# Reading a minibinder's interface with a histidine-containing phosphotransfer protein

The target, a histidine-containing phosphotransfer protein: MEVGQMRRQWVDYIKSMFMEGFLDGQFLQLQQLQDENNPEFVFEVVSLFFDDSERILKDLSFAVDQQSIDFKKVDAHVHQFKGSSASIGAQRVKNSCVAFRNFCEEQNIDACRRCLQQVKQEYLLVKNKLETLLRLEQQIVAAGGSIPMMELN

The starting design, a 94-residue minibinder: SNHPITPREYRLVEKYMRILREIFLGGQNFSREIFKSFLEDVIRYAGVPAVEQAIAELRELEAAVGNLLVLGIIRRLQRIAAEKRRAIARGEPA

Co-folded model of the target and the binder:
């Protein structure tokens, strides 16, 4: 596969992620910080997001599974996940956290448990798409190409 | 080594921490040019204690803002400090 074809594949893939709300403009800020002195910056920040997210989701699952739910503790975990998601532009995960916090405020146990499942699903979706995006980037770099510069209207 | 931070190194760290606080607390965009200048100046002019001071101040900033970009910067500085320590162990300028 030619480098030009790989670059078009990457562009099409990331455009679909923006169109479907998996990413917002904050992700482009990450890409703009990557250069010859820091060539793996995006990969590193996305890896931090995965590590942070999986730790938070583990703690959140434990907190929701308690016989008596501490809604302040659950809300604190969701707030942290919202912040982490916003930092990299994971828009759908961030929005799921907003809904979750509303139900924590209402102390609605059943809604909180449903929101936990929803936020886990949204996280797995964006994780798989980010892993695919990073693999496409690695293919371009391995072929001697550069990652295209993305612009949003 | 545990050399004290020189006045020049102190001014360097203070300059960039002021800029980074204005960006991440003030809501301004973190530009490629600022990040490149920061890393180049740290690589060229900052000894290990100065890099570690910058890391400590960035950890305080991260605690205040909760932004993964700040964590990414910290990880980059940690790798720079590690390379500087390896150069010292080889008897090279760091």
């Amino acid at each position: 596969m030619e480098v030009g074809q790989m670059r078009r594949q990457w562009v099409d893939y990331i455009k679909s992620m923006f169109m479907e709300g998996f990413l917002d403009g904050q992700f482009l800020q990450l890409q703009q910080l990557q250069d010859e002195n820091n060539p793996e910056f995006v990969f590193e920040v996305v890896s931090l997001f995965f590590d942070d997210s999986e730790r938070i989701l583990k703690d959140l699952s434990f907190a929701v599974d308690q016989q008596s739910i501490d809604f302040k503790k659950v809300d604190a975990h969701v707030h942290q996940f919202k912040g982490s998601s916003a930092s990299i532009g994971a828009q759908r995960v961030k929005n799921s956290c907003v809904a979750f916090r509303n139900f924590c405020e209402e102390q609605n146990i059943d809604a909180c448990r449903r929101c936990l499942q929803q936020v886990k699903q949204e996280y797995l979706l964006v994780k798989n798409k980010l892993e695919t995006l990073l693999r496409l980037e690695q293919q371009i770099v391995a072929a001697g190409g550069s990652i295209p510069m993305m612009e949003l209207n | 080594s545990n050399h004290p931070i020189t006045p020049r190194e102190y001014r360097l760290v203070e300059k960039y921490m002021r800029i980074l606080r204005e960006i991440f607390l003030g809501g301004q965009n973190f530009s490629r040019e600022i990040f490149k200048s920061f890393l180049e100046d740290v690589i060229r002019y900052a000894g290990v204690p100065a890099v570690e001071q910058a890391i400590a101040e960035l950890r305080e900033l991260e605690a205040a803002v909760g932004n993964l970009l700040v964590l990414g910067i910290i990880r980059r500085l940690q790798r720079i400090a590690a390379e500087k320590r390896r150069a010292i162990a080889r008897g090279e300028p760091a």

The site on the target is mostly helical. It combines hydrophobic residues, including Leu30, Leu33, Phe41, Val45, Leu48 and Phe49, with charged Glu44, Asp52 and Arg55, polar Ser84 and Ser87, and a loop carrying Asn37 and Asn38. The binder meets it with helices 2 and 4 and nearby loops.

Each mutant is made from, and compared with, the best design so far, called the working design. All structures and binding effects here are predicted by computation, not measured in experiments.

## 1. F35V and L69Q

Problem: Binder Phe35, in helix 2, rests against target Leu33, Asn38 and Phe41. Binder Leu69, in helix 4, also touches that leucine. What happens with F35V and L69Q together?

Solution: The pair is expected to reduce affinity sharply, and the starting design stays. No reliable bound structure emerges. Shrinking one hydrophobic side chain and making the other polar probably uncovers target Leu33, but their effects cannot be separated.

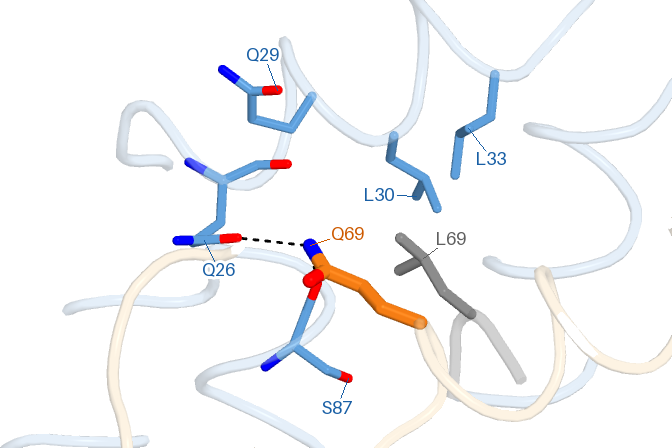
L69Q with target Gln29, Leu30 and Leu33, showing the old side chain in gray, the new one in orange and target residues in blue. Throughout, dashed lines are the polar contacts of just the one model drawn; the text goes by what most predictions agree on, which may be fewer bonds.

## 2. L71K

Problem: Binder Leu71, in helix 4, only grazes target Leu48. How does L71K fare?

Solution: This substitution is computed to be favorable and enters the working design. Lys71 forms a salt bridge with target Asp52. The positive charge of target Arg55 is also close, but the attraction apparently outweighs that repulsion, and the leucine has little packing to give up.

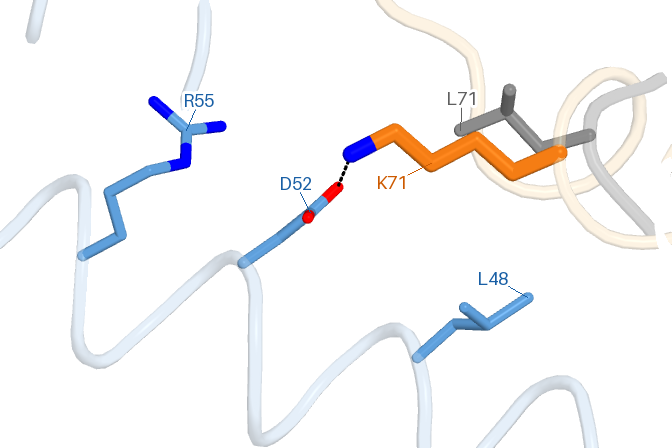
L71K beside target Leu48, Asp52 and Arg55.

## 3. F30L and R76A

Problem: Binder Phe30, in a loop, lies against target Leu33. Binder Arg76, in helix 4, hydrogen-bonds to target Asn38 and the backbone of Asn37. What do F30L and R76A do?

Solution: Together they are expected to enhance affinity greatly, and both are carried forward. Binder Leu30 still meets target Leu33, while Ala76 makes no lasting contact. Elsewhere, binder Leu39 and Ile43 reach target Asn37, and binder Asn67 hydrogen-bonds to target Ser87. Removing the long arginine may let helix 2 settle against the target loop, although neither substitution can be credited alone.

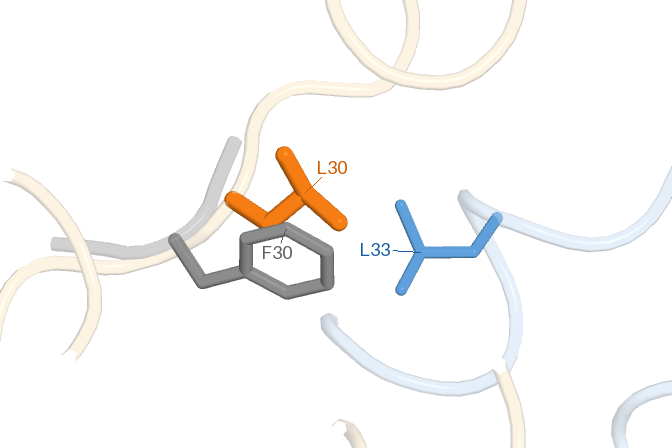
F30L beside target Leu33.

## 4. F35L and N67Y

Problem: Binder Phe35 now contacts target Leu33 and Phe41, and Asn67, in a binder loop, hydrogen-bonds to target Ser87. What follows from F35L with N67Y?

Solution: The mutant is computed to be strongly unfavorable and is set aside. Leu35 keeps target Leu33 but loses Phe41, Tyr67 merely brushes target Ser87, and binder Leu39 leaves target Asn37. The missing aromatic contact, the missing hydrogen bond or both could be responsible.

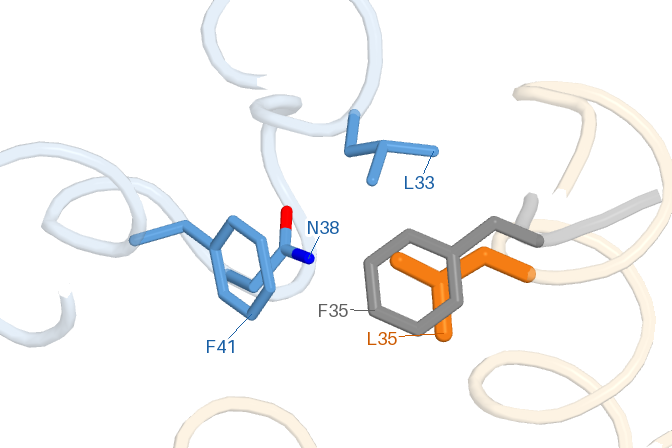
F35L among target Leu33, Asn38 and Phe41.

## 5. N67T and G72V

Problem: Binder Asn67 bonds to target Ser87, while Gly72, in binder helix 4, scarcely reaches target Phe41, Val45 and Leu48. Which way do N67T and G72V move the prediction?

Solution: They are expected to reduce affinity substantially, so neither is kept. Thr67 preserves the hydrogen bond, and Val72 presses against target Phe41 and Val45. However, binder Leu30 loses target Leu33, and binder Leu39 loses target Asn37 and Asn38. The valine may act as a wedge, gaining local contact while lifting other parts away, though the threonine could contribute.

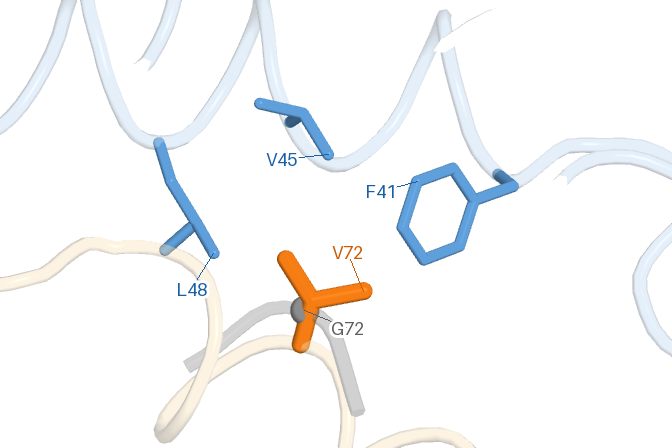
G72V facing target Phe41, Val45 and Leu48.

## 6. L30I and L68Y

Problem: Binder Leu30 touches target Leu33. Binder Leu68, in helix 4, nestles among target Leu48, Phe49, Ser84 and Ser87, with a backbone hydrogen bond to the last. What is the effect of L30I with L68Y?

Solution: The combination is computed to be unfavorable, and the working design stands. Ile30 adds a backbone hydrogen bond to target Gln32. Tyr68 additionally reaches target Val45 and Ile88 and hydrogen-bonds to Asp52 and Ser84. Other contacts appear too, but binder Leu39 and Ile43 leave target Asn37, and binder Asn67 releases target Ser87. Accommodating the ring may shift the binder at a cost that the new contacts do not repay.

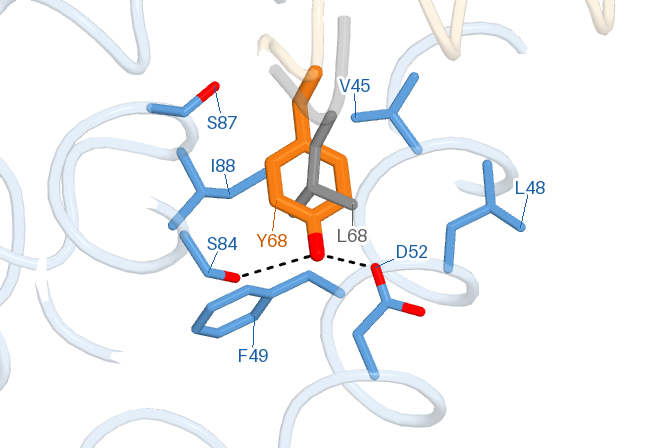
L68Y among target Leu48, Phe49, Asp52, Ser84 and Ser87.

## 7. L68H and G72P

Problem: Binder Leu68 fills its pocket by target Leu48 and Phe49, and binder Gly72, one turn along, skims target Phe41, Val45 and Leu48. How do L68H and G72P fare?

Solution: This mutant is expected to reduce affinity severely and is dropped. Its placement on the target is too uncertain to assign contacts. Histidine brings polarity to a partly hydrophobic pocket, and proline lacks the backbone hydrogen-bond donor that a helix uses, so either could be disruptive.

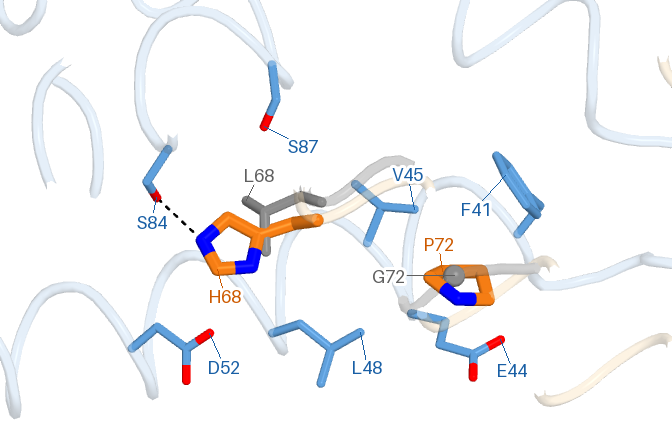
L68H and G72P with target Phe41, Val45, Leu48, Ser84 and Ser87.

## 8. L69I and A76V

Problem: Binder Leu69 contacts target Leu33 and Phe41, whereas binder Ala76 has no steady partner. What do L69I and A76V bring?

Solution: The pair is expected to enhance affinity, and both join the working design. Ile69 switches to target Leu30, Val76 sits against target Asn38 and Phe41, and binder Asn29 gains a hydrogen bond to target Gln26. Valine plausibly takes over covering the phenylalanine while isoleucine extends the hydrophobic contact, but their shares are unknown.

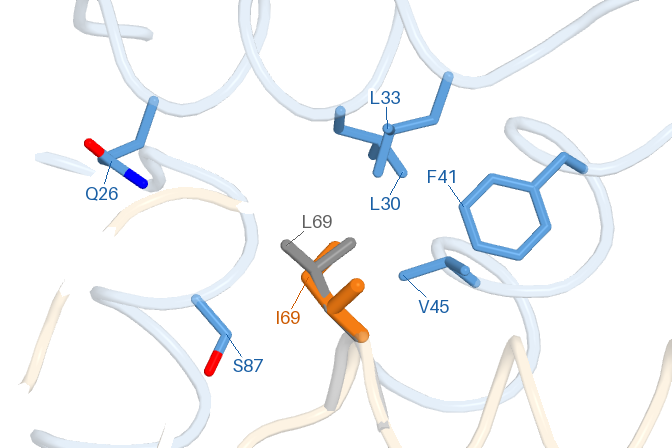
L69I with target Gln26, Leu30, Leu33 and Phe41.

## 9. G72E

Problem: Binder Gly72 still lies just within reach of target Phe41, Val45 and Leu48. What does G72E do alone?

Solution: It is computed to be unfavorable, so glycine stays. Glu72 contacts target Phe41, Glu44 and Val45, bringing like charges together. Binder Arg79 loses its salt bridge to target Glu44, and binder Asn29 its bond to target Gln26. Repulsion probably contributes, but the valine mutant suggests that this position also has little room for a side chain.

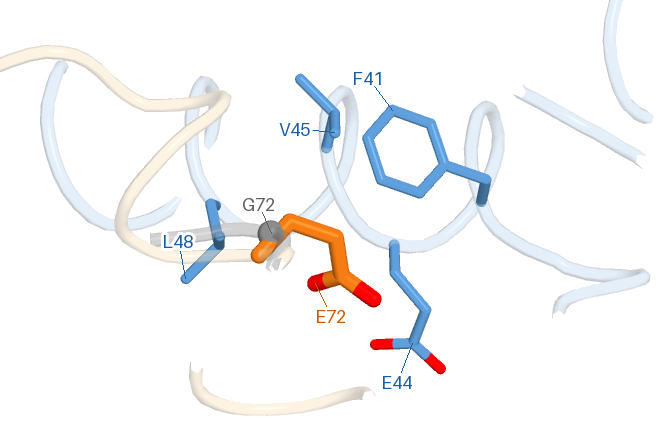
G72E facing target Phe41, Glu44, Val45 and Leu48.

## 10. L68F

Problem: Binder Leu68 is surrounded by target Leu48, Phe49, Ser84 and Ser87. How does this pocket respond to L68F?

Solution: The substitution is expected to reduce affinity and is not retained. Phe68 keeps the backbone bond to target Ser87 and reaches Asp52 and Ile88. Binder Ile69 gains target Leu33, but binder Arg32 no longer lies against target Gln32. As with tyrosine, a rigid ring seems to fit less comfortably than leucine, despite its longer reach.

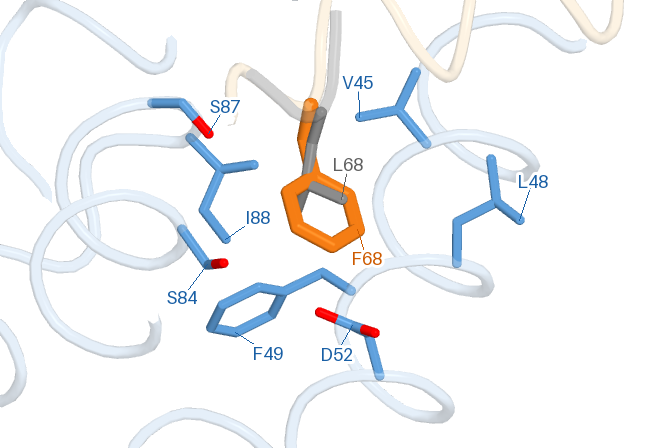
L68F among target Leu48, Phe49, Asp52, Ser84 and Ile88.

## 11. F35R and K71W

Problem: Binder Phe35 covers target Leu33 and Phe41, and binder Lys71 pairs with target Asp52 near Arg55. What comes of F35R with K71W?

Solution: The result is computed to be highly unfavorable, leaving the working design unchanged. No dependable binding arrangement is found. Arginine would place a charge on a hydrophobic patch, and tryptophan cannot form the salt bridge, so both may contribute.

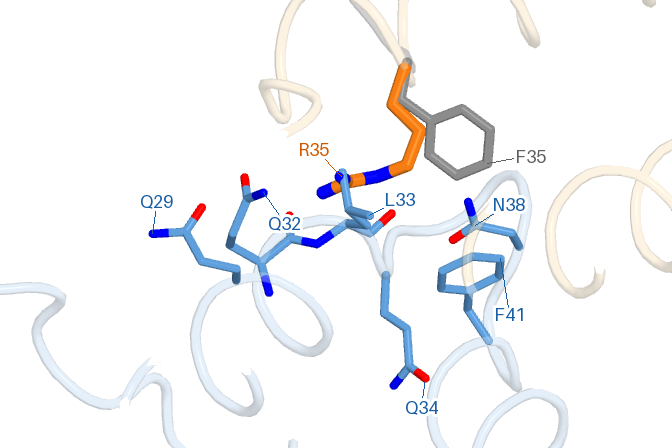
F35R, laid onto the earlier design's pose, with target Leu33, Asn38 and Phe41.

## 12. L30Y and R79M

Problem: Binder Leu30 touches target Leu33 and now bonds through its backbone to target Gln32. Binder Arg79, in helix 4, forms a salt bridge with target Glu44. What about L30Y with R79M?

Solution: These substitutions are expected to reduce affinity markedly, and neither is adopted. Tyr30 hydrogen-bonds to target Gln26 and contacts Gln29 and Leu33, while Met79 finds no stable partner. Binder Ile73 gains target Phe41, but binder Asn29 and Arg32 lose their hydrogen bonds to target Gln26 and Gln32, respectively. The lost charge pair and a rearranged binder loop are both plausible causes.

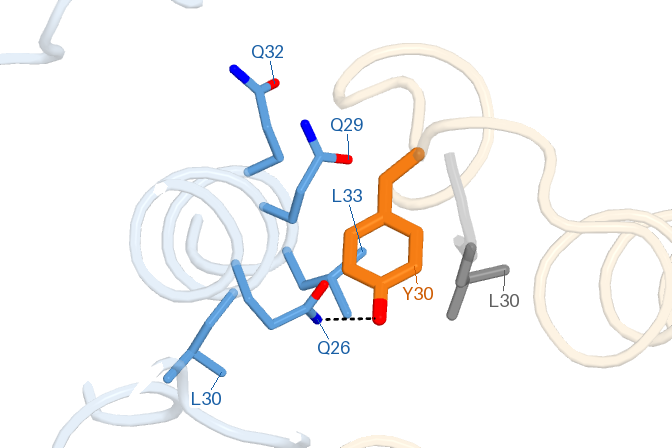
L30Y with target Gln26, Gln29, Gln32 and Leu33.

## 13. N29H

Problem: Asn29, in a binder loop, hydrogen-bonds to target Gln26 and leans on target Gln29. What does N29H do?

Solution: It is computed to be roughly neutral, and asparagine stays. His29 makes the same contacts, and binder Ile69 picks up target Leu33. Histidine can also donate or accept hydrogen bonds, which probably lets it fill the same role.

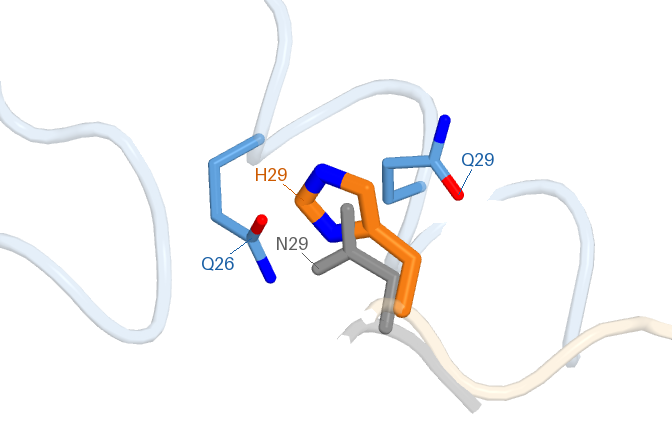
N29H beside target Gln26 and Gln29.

## 14. F35I and E40K

Problem: In binder helix 2, Phe35 meets target Leu33 and Phe41, while Glu40 only brushes target Asn37. How do F35I and E40K fare?

Solution: The mutant is computed to be strongly unfavorable and is discarded. Ile35 retains target Leu33 but loses Phe41, and Lys40 remains peripheral. Binder Arg32 and Lys36 gain contacts around target Gln32, while binder Asn29 and Leu30 lose their hydrogen bonds. The missing ring is the likelier cause, echoing the leucine mutant, although the charge reversal cannot be excluded.

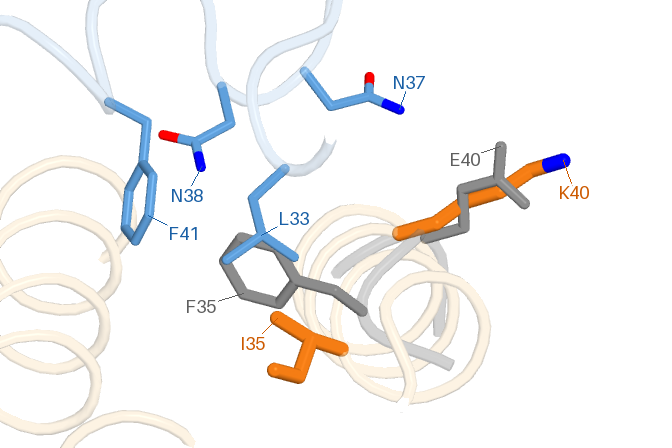
F35I and E40K with target Leu33, Asn37, Asn38 and Phe41.

## 15. G66Y

Problem: Gly66, in a binder loop, has only glancing contact with target Gly83, Ser84 and Ser87. What is the effect of G66Y?

Solution: Affinity is expected to stay about the same, and glycine is retained. Tyr66 reaches target His79 and Gln80, binder Asn67 settles against target Ser87, and binder Ile69 meets target Leu33. The contacts do not explain why these gains bring no benefit.

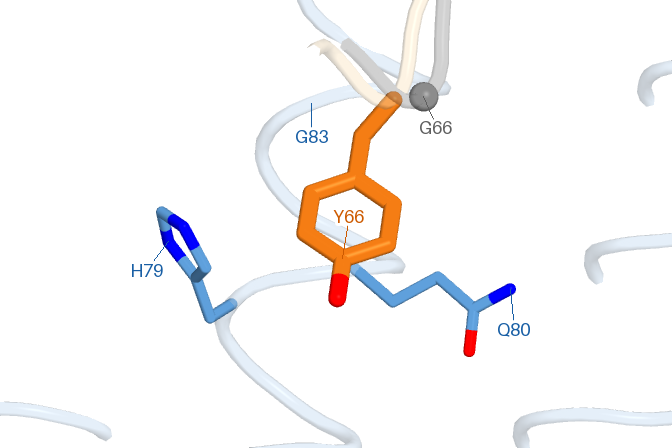
G66Y with target His79, Gln80 and Gly83.

## What this target wants from a binder

The best design overall is mutant 8, which carries F30L, L69I, L71K and R76V relative to the start. Together these are expected to enhance affinity greatly, and the interface is predicted with confidence.

Its sequence: SNHPITPREYRLVEKYMRILREIFLGGQNLSREIFKSFLEDVIRYAGVPAVEQAIAELRELEAAVGNLIVKGIIRVLQRIAAEKRRAIARGEPA

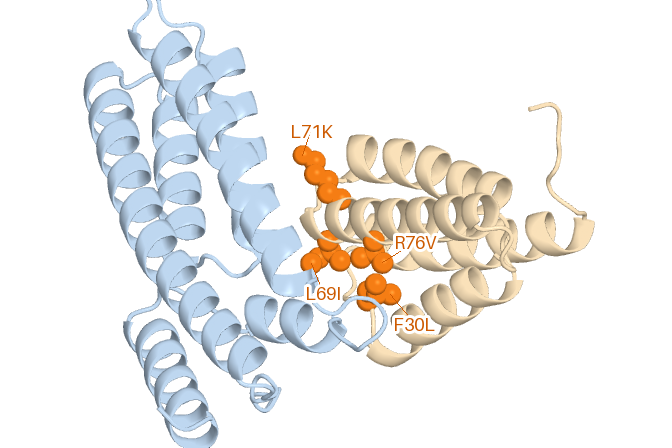
The final complex, with the target in pale blue, the binder in pale orange and side chains that differ from the start as orange spheres.

The predictions favor a closely fitted hydrophobic center. Binder position 35 appears to need phenylalanine to span target Leu33 and Phe41: every replacement is computed to be strongly unfavorable, though each comes with a second substitution. At binder position 68, leucine suits the pocket by target Leu48 and Phe49, and at 72 glycine appears to allow a close approach. Moderate aliphatic side chains at binder positions 30, 69 and 76 are favored in the combinations tried, with binder Leu39 and Ile43 resting against the target loop.

Around this center, the predictions favor positive side chains opposite the target's acids: binder Lys71 for Asp52, supported by a single substitution, and binder Arg79 for Glu44, supported less directly. Binder Arg32 bonds to target Gln32, and either asparagine or histidine at binder position 29 can serve target Gln26.

They argue against rings at binder position 68, bulk, negative charge or proline at 72, and giving up Phe35 or the salt bridges. Above all, they favor judging a substitution across the whole interface, because a larger side chain can gain neighbors while contacts elsewhere come apart.